Student: The target is a DUF4030 domain-containing protein from Bacillaceae: MNPDQDQCKKCGAILENFLITKSWKRINCTIQTYKPLSFIISTSILSSDPTAKALGTEIESMIVEFLKSEEISPILDNEPYEIIVNSKDNKKIN
The starting binder is a nanobody, numbered sequentially: EVQLVESGGGLVQAGGSLRLSCVASGITIRNSPIAWYRQPPGNERDWVATILRTEIIYADSVKGRFTVSRDNAKNTLYLQMNSLEPEDTATYYCWDYFNEIWGQGTLVTVSS

Backbone model:
Amino acid sequence: MNPDQDQCKKCGAILENFLITKSWKRINCTIQTYKPLSFIISTSILSSDPTAKALGTEIESMIVEFLKSEEISPILDNEPYEIIVNSKDNKKIN
Amino acid sequence: EVQLVESGGGLVQAGGSLRLSCVASGITIRNSPIAWYRQPPGNERDWVATILRTEIIYADSVKGRFTVSRDNAKNTLYLQMNSLEPEDTATYYCWDYFNEIWGQGTLVTVSS
């Protein structure tokens, strides 16, 4: 299986588990040829909010904990990934 | 179903103290980033403080006077308000960043 097809299957399986178990509806998983999987979380906080950066870091930490969980870690199978948390005004806050 | 219920509001004299409660259900409050907001009469909601797993962040206008704390056994967030001033008069709300849900609010009136 080529890398893009493998990433696509991992992305789909993880999203299904994430949406069912964590109730987050604004997460996407994208594939990029020869690059890490991208988990993208859209939030309703403005980047100018004093808590935006701290919230972004906390959301990233929560997603890492989920991806390392017993249910998800085998699906990910050490696939490299990155986590991008975006503000309402579409700026990275993590 | 996630629900936040604020309580403890009332009438208090300037310089006084009041403690608000935000009882959560459907989530474990220890793991949720939650904020206190307040809405003065006829104005927009203003951010007051946010409690995260590792830190608590306060608006400049309340630093040193307000303290946020958490009782995980009761799944409750508290806002201790000291040295109250008439400008602190507002309806106080909890906001859950993950579930994007507000509580119903509790009214605080500070008289001079």
């Amino acid at each position: 299986m080529n890398p893009d097809q493998d990433q696509c299957k991992k992305c789909g399986a993880i999203l299904e588990n994430f949406l069912i178990t964590k109730s987050w509806k604004r997460i996407n998983c994208t594939i990029q040829t020869y690059k890490p999987l991208s988990f993208i979380i859209s939030t309703s906080i403005l980047s100018s909010d004093p808590t935006a950066k701290a919230l972004g870091t906390e959301i990233e930490s929560m997603i890492v904990e989920f991806l390392k969980s017993e249910e998800i870690s085998p699906i990910l199978d050490n696939e490299p990934y990155e986590i991008i948390v975006n503000s309402k005004d579409n700026k990275k806050i993590n | 179903e996630v629900q936040l219920v604020e309580s403890g509001g009332g009438l208090v004299q300037a310089g006084g103290s009041l403690r608000l409660s935000c009882v959560a259900s459907g989530i474990t409050i220890r793991n949720s980033p939650i904020a206190w907001y307040r809405q003065p009469p006829g104005n927009e909601r203003d951010w007051v403080a946010t409690i995260l797993r590792t830190e608590i962040i306060y608006a400049d206008s309340v630093k040193g006077r307000f303290t946020v704390s958490r009782d995980n056994a009761k799944n409750t967030l508290y806002l201790q308000m000291n040295s109250l001033e008439p400008e602190d008069t507002a309806t106080y709300y909890c906001w859950d960043y993950f579930n994007e849900i507000w509580g119903q609010g509790t009214l605080v009136t500070v008289s001079s």

Where do they meet?

Tutor: The nanobody's CDR loops cover the target's helix from Ala54 to Glu65 and nearby loop residues, including Trp24, Ser44 and Thr51, with framework Trp47 helping. All structures and outcomes here are model predictions, untested by experiment.

Student: Could F98K with E100N, in the binder's CDR3, weaken the interaction?

Tutor: Yes, the predicted loss is large. Phe98 rests against the target's Trp24, Ile59 and Met62, and Glu100 hydrogen-bonds to its Ser44. The variant has no reliable placement; lysine may suit that greasy patch poorly.

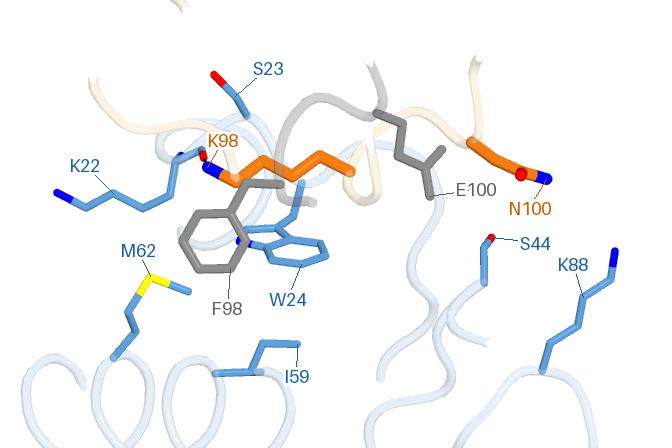
F98K and E100N near target Trp24, Ser44, Ile59 and Met62, with old side chains gray, new ones orange and target residues blue. The close-ups each come from a single predicted structure, whose polar contacts are dashed; the text follows the consensus of the predictions, so the two can differ.

Student: Do P33I and F98V push affinity up or down?

Tutor: Up, by prediction, making this the working design. In CDR1, Pro33 touches target Leu55, whereas Ile33 reaches Glu58 and Met62. Val98 keeps only Trp24, so isoleucine may take over some of phenylalanine's packing.

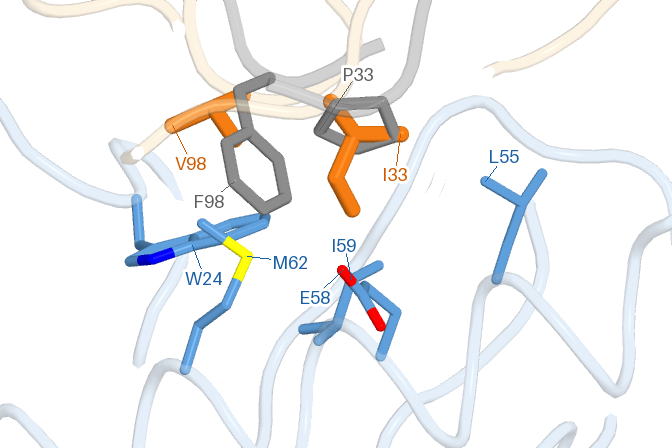
P33I and F98V with target Trp24, Leu55, Glu58 and Met62.

Student: How does the N31L, I33R variant compare with the working design?

Tutor: It should bind more weakly. Arg33 forms a salt bridge with target Glu58 but gives up Met62, and Leu31 makes no lasting contact. The binder shifts, and its Leu52 loses Glu58, perhaps offsetting the new charge pair.

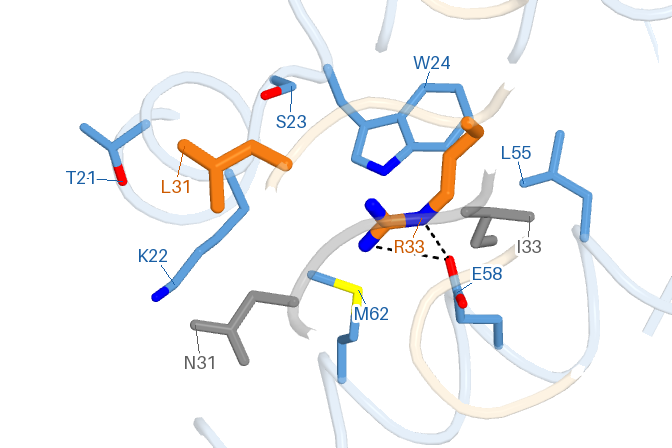
N31L and I33R near target Lys22, Glu58 and Met62.

Student: Does N31D with I57N enhance binding?

Tutor: No, predicted binding drops sharply, with no dependable pose. Asn31 only grazes target Met62, while CDR2's Ile57 leans on Thr51, packing that a polar asparagine may not supply.

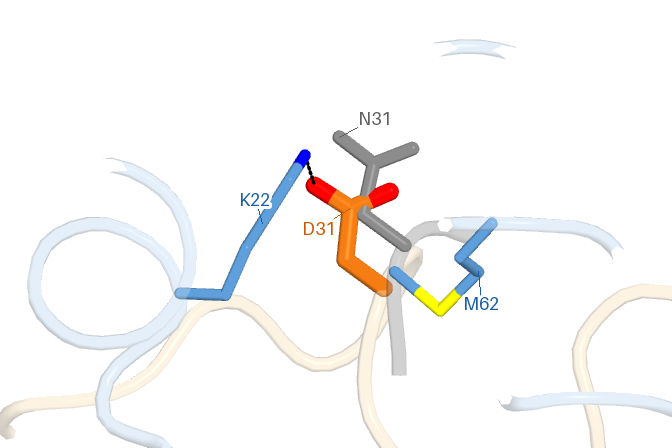
N31D with target Lys22 and Met62.

Student: Is L52S with E100Q a downgrade?

Tutor: Yes, a large predicted one, leaving the placement uncertain. Leu52 covers target Ala54 and Glu58, and Glu100 in the working design pairs with Arg26 as well as Ser44. Serine removes bulk and glutamine removes charge; either could matter.

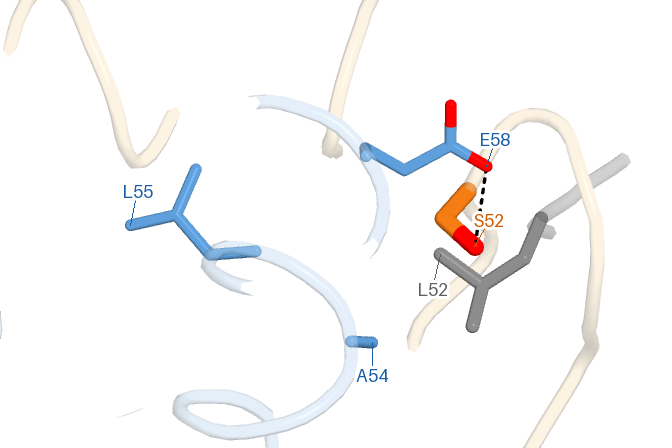
L52S with target Ala54, Leu55 and Glu58.

Student: Could E55W with E100L weaken the interaction?

Tutor: Yes, probably greatly, and no clear pose emerges. The binder's Glu55 hardly reaches target Ala54, so the likelier cause is leucine's inability to bond with target Arg26 and Ser44.

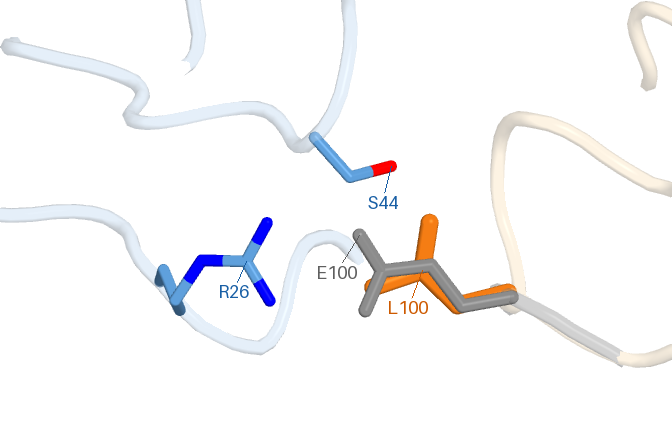
E100L laid onto the earlier pose, with target Arg26 and Ser44.

Student: Which way do R53K and Y97G move affinity?

Tutor: Far down, the prediction says, without a settled pose. Arg53 makes salt bridges to target Glu58 and Glu65, and Tyr97 lies against Ile45 and Leu55. Lysine keeps the charge with fewer hydrogen-bond donors, while glycine removes the ring altogether.

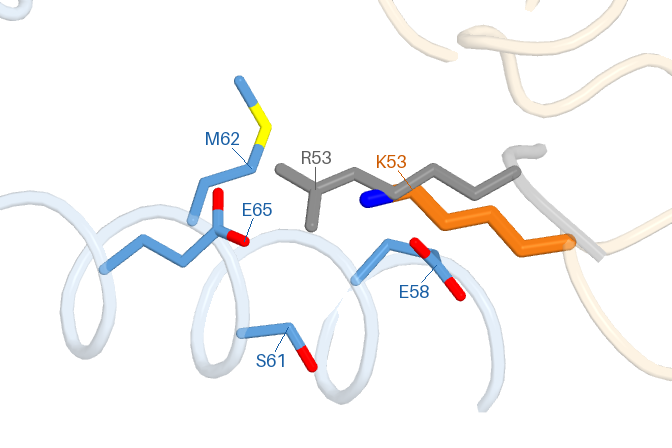
R53K with target Glu58, Ser61, Met62 and Glu65.

Student: Describe how the I57F, E100R variant binds.

Tutor: Much more weakly, as modelled, and with no trustworthy placement. Phenylalanine puts a ring where Ile57 meets target Thr51. Arg100 replaces the acid facing target Arg26, plausibly turning attraction into repulsion.

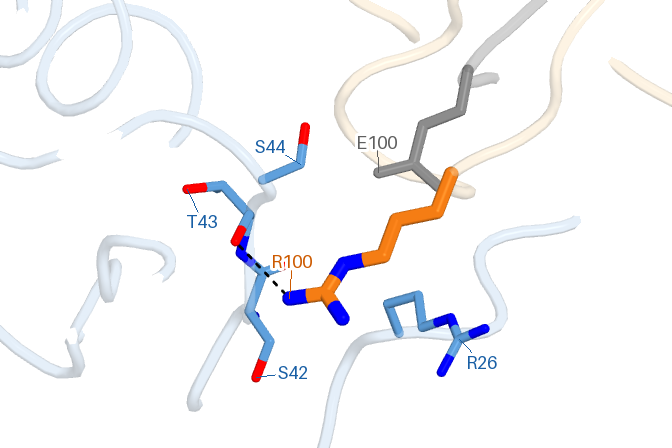
E100R with target Arg26 and Ser44.

Student: Does Y97L with N99V improve binding?

Tutor: No, a steep fall is expected, and the pose is unresolved. Asn99 merely brushes target Lys22 and Lys25, so I suspect leucine cannot replace Tyr97's ring against target Ile45 and Leu55.

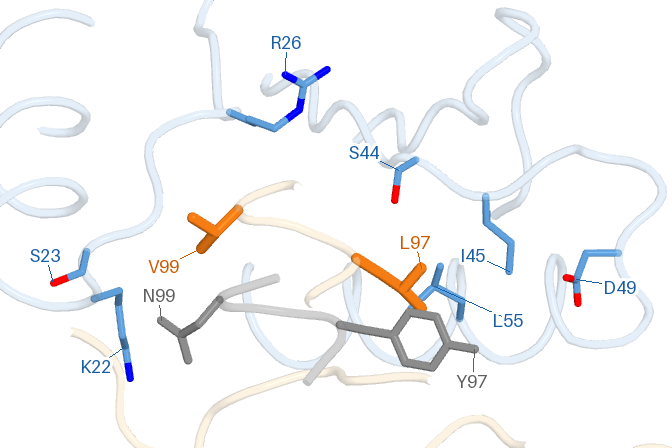
Y97L and N99V near target Lys22, Ile45 and Leu55.

Student: Should T50D with I57Y count as a step back?

Tutor: No, it is a predicted upgrade and becomes the working design. In CDR2, Thr50 scarcely touches target Leu55; Asp50 packs there and hydrogen-bonds to Thr51. Tyr57 keeps Thr51 and adds Ala54, while the binder's Asn31 gains a hydrogen bond to target Lys22. Either change, or both, may be responsible.

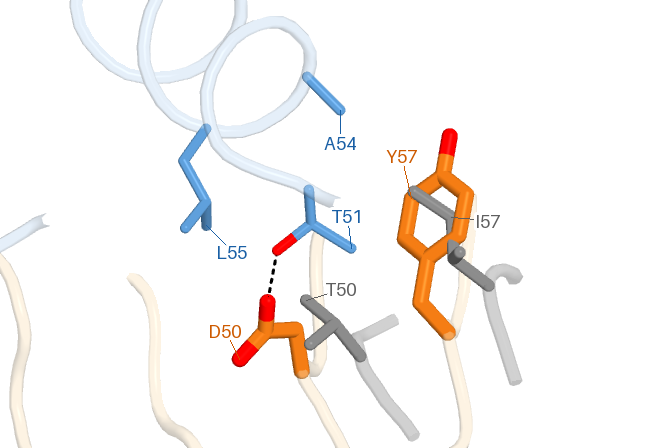
T50D and I57Y with target Thr51, Ala54 and Leu55.

Student: Could I27L with E100S weaken the interaction?

Tutor: Yes, it likely weakens it severely. Position 27 in CDR1 has little contact either way. Ser100 still touches target Arg26 but loses the salt bridge and the hydrogen bonds to Ser44's side chain and backbone, suggesting that touching alone is insufficient.

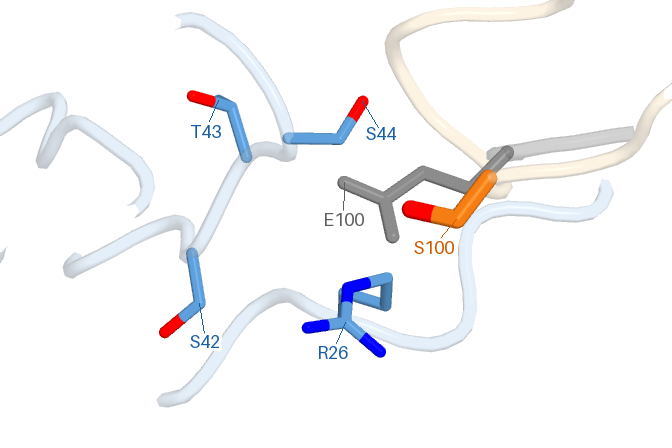
E100S with target Arg26 and Ser44.

Student: What is your view of N31E with N99I: affinity up or down?

Tutor: Up, in the prediction, so both carry forward. The changed residues don't explain it: Glu31 loses the bond to target Lys22 and sits near the like-charged Glu65, while Ile99 hardly touches anything. Extra packing elsewhere may help, with the binder's Leu52, Arg53 and Val98 gaining target Leu55, Met62 and Ile59, respectively.

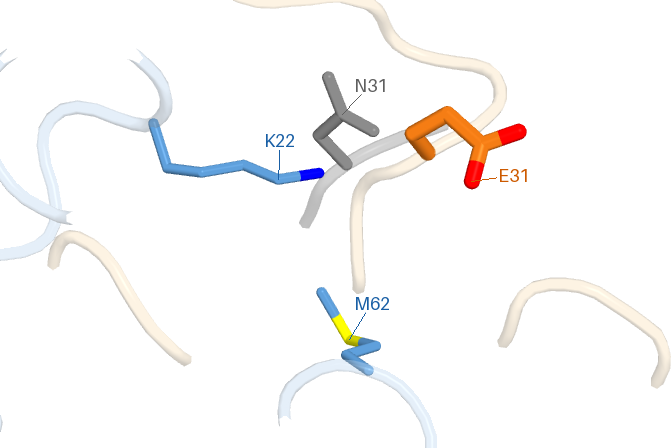
N31E with target Lys22 and Met62.

Student: How does the E31A, Y57F variant compare?

Tutor: Its computed binding is far weaker. Ala31 removes the like-charge pairing, Phe57 still meets target Thr51 and Ala54, and the binder's Arg53 loses Met62. These small differences don't account for so large a drop.

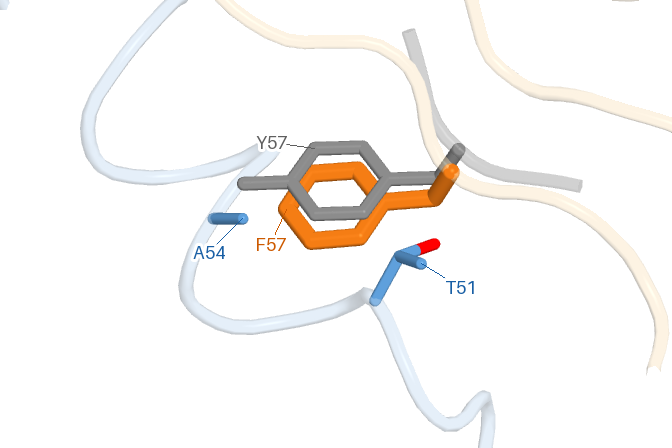
Y57F with target Thr51 and Ala54.

Student: Does V98N with I99N enhance binding?

Tutor: No, it is expected to reduce it. Asn99 gains a backbone hydrogen bond to target Lys25, but Asn98 keeps only Trp24, and both it and the binder's Ile33 lose target Ile59. That patch seems to prefer nonpolar partners.

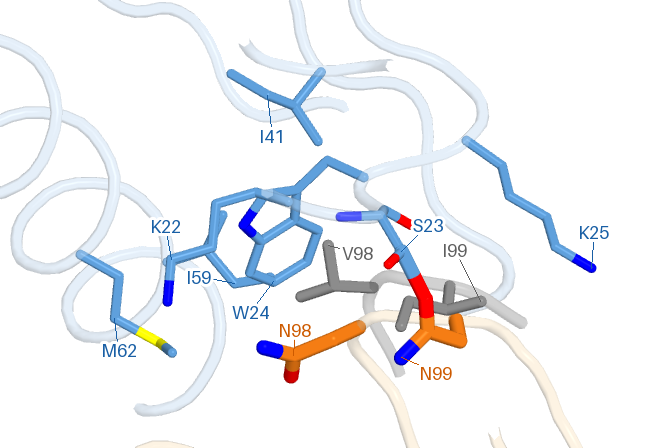
V98N and I99N near target Trp24, Lys25 and Ile59.

Student: Is R53Y with Y97N a downgrade?

Tutor: Yes, a major one by prediction, with no convincing pose. Tyrosine cannot make Arg53's salt bridges to target Glu58 and Glu65, and asparagine offers little nonpolar surface to Ile45 and Leu55.

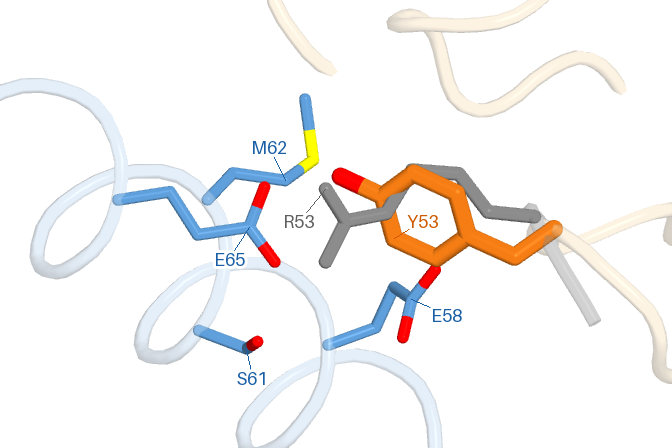
R53Y laid onto the earlier pose, with target Glu58, Ser61 and Glu65.

Student: Could D50Y with E100L weaken the interaction?

Tutor: Yes, substantially in the model, which finds no firm placement. Tyrosine may crowd Asp50's spot beside target Thr51 and Leu55, and leucine again lacks the acid that holds target Arg26 and Ser44.

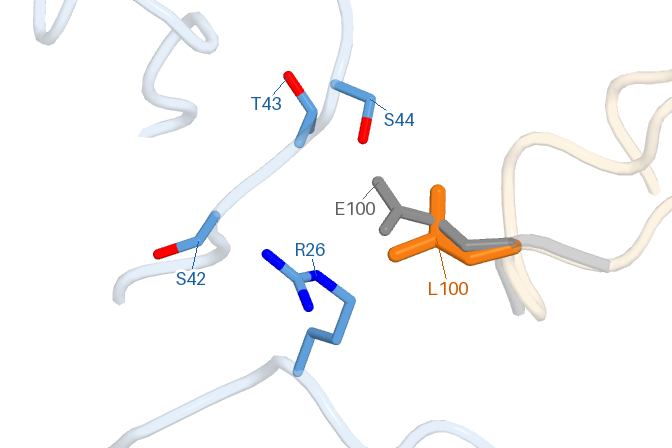
E100L laid onto the earlier pose, with target Arg26 and Ser44.

Student: Do R53M and I99L raise or lower affinity?

Tutor: They should lower it greatly. Leu99 gains packing against target Ser23 and Trp24. Met53 keeps the backbone hydrogen bond and packing with Glu58, but loses both salt bridges, the Ser61 bond and the Met62 contact, so length alone apparently cannot replace arginine.

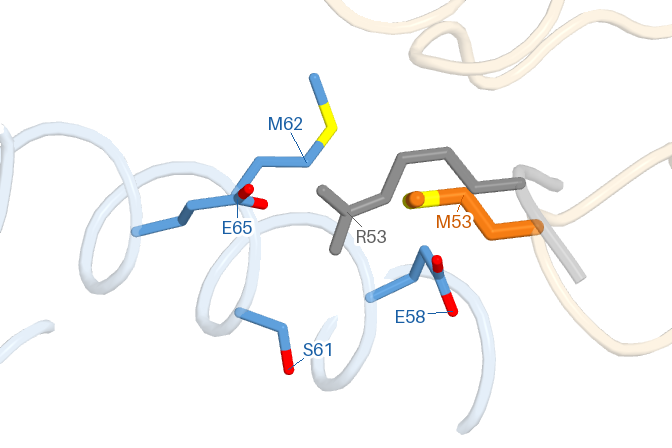
R53M with target Glu58, Ser61, Met62 and Glu65.

Student: Describe the L52Y, T54S variant against the working design.

Tutor: It is predicted to bind much less tightly, in no well-defined position. Thr54 only skims target Glu58, whereas Leu52 fits against Ala54, Leu55 and Glu58, where tyrosine may be too bulky.

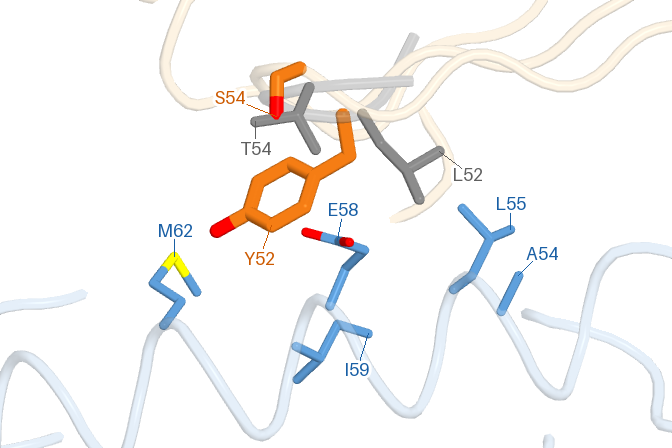
L52Y and T54S with target Ala54, Leu55 and Glu58.

Student: Does D50V with L52V strengthen binding?

Tutor: No, modelled binding is far poorer, and the pose is uncertain. Val50's side chain cannot hydrogen-bond to target Thr51, and Val52 may be too short to cover the helix as leucine does.

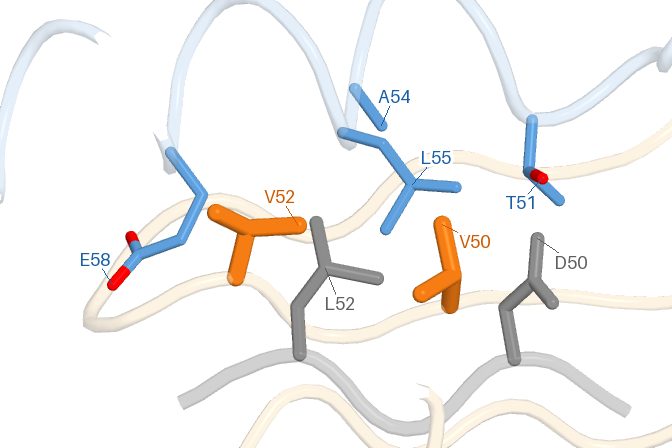
D50V and L52V with target Thr51, Ala54, Leu55 and Glu58.

Student: Which design comes out best overall?

Tutor: The one carrying N31E, P33I, T50D, I57Y, F98V and N99I. It has a confidently modelled interface and is predicted to bind far better than the start: EVQLVESGGGLVQAGGSLRLSCVASGITIRESIIAWYRQPPGNERDWVADILRTEIYYADSVKGRFTVSRDNAKNTLYLQMNSLEPEDTATYYCWDYVIEIWGQGTLVTVSS

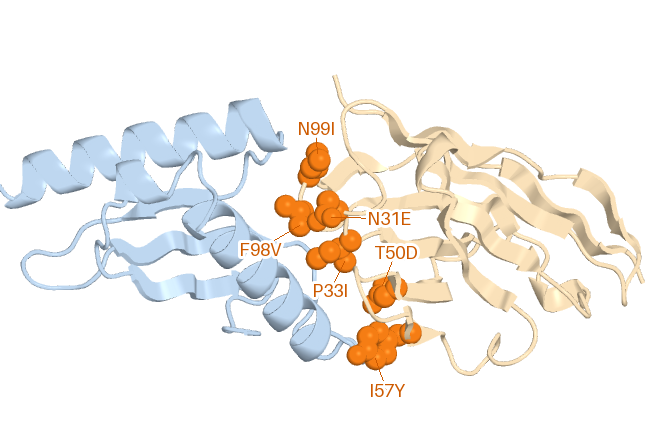
The final complex, with the target pale blue, the binder pale orange and side chains that differ from the start as orange spheres.

Student: What does this target want from a binder?

Tutor: The predictions favor two charged anchors: the binder's Arg53 facing target Glu58, Ser61 and Glu65, and its Glu100 facing Arg26 and Ser44. Between them they favor nonpolar packing: Ile33 and Val98 on the target's Trp24, Ile59 and Met62 patch, Leu52 on the helix, and Tyr97's ring on Ile45 and Leu55. Around target Thr51, they favor the binder's Asp50 as a hydrogen-bond partner, with Tyr57 and Trp47 packing alongside. Binder Glu31 and Ile99 belong to the best design, though their roles are unclear.

They argue against replacing either anchor, resizing Leu52, removing Tyr97's ring, or putting polar side chains at binder positions 33 and 98. Since every change comes paired with another, each single-position preference remains an inference.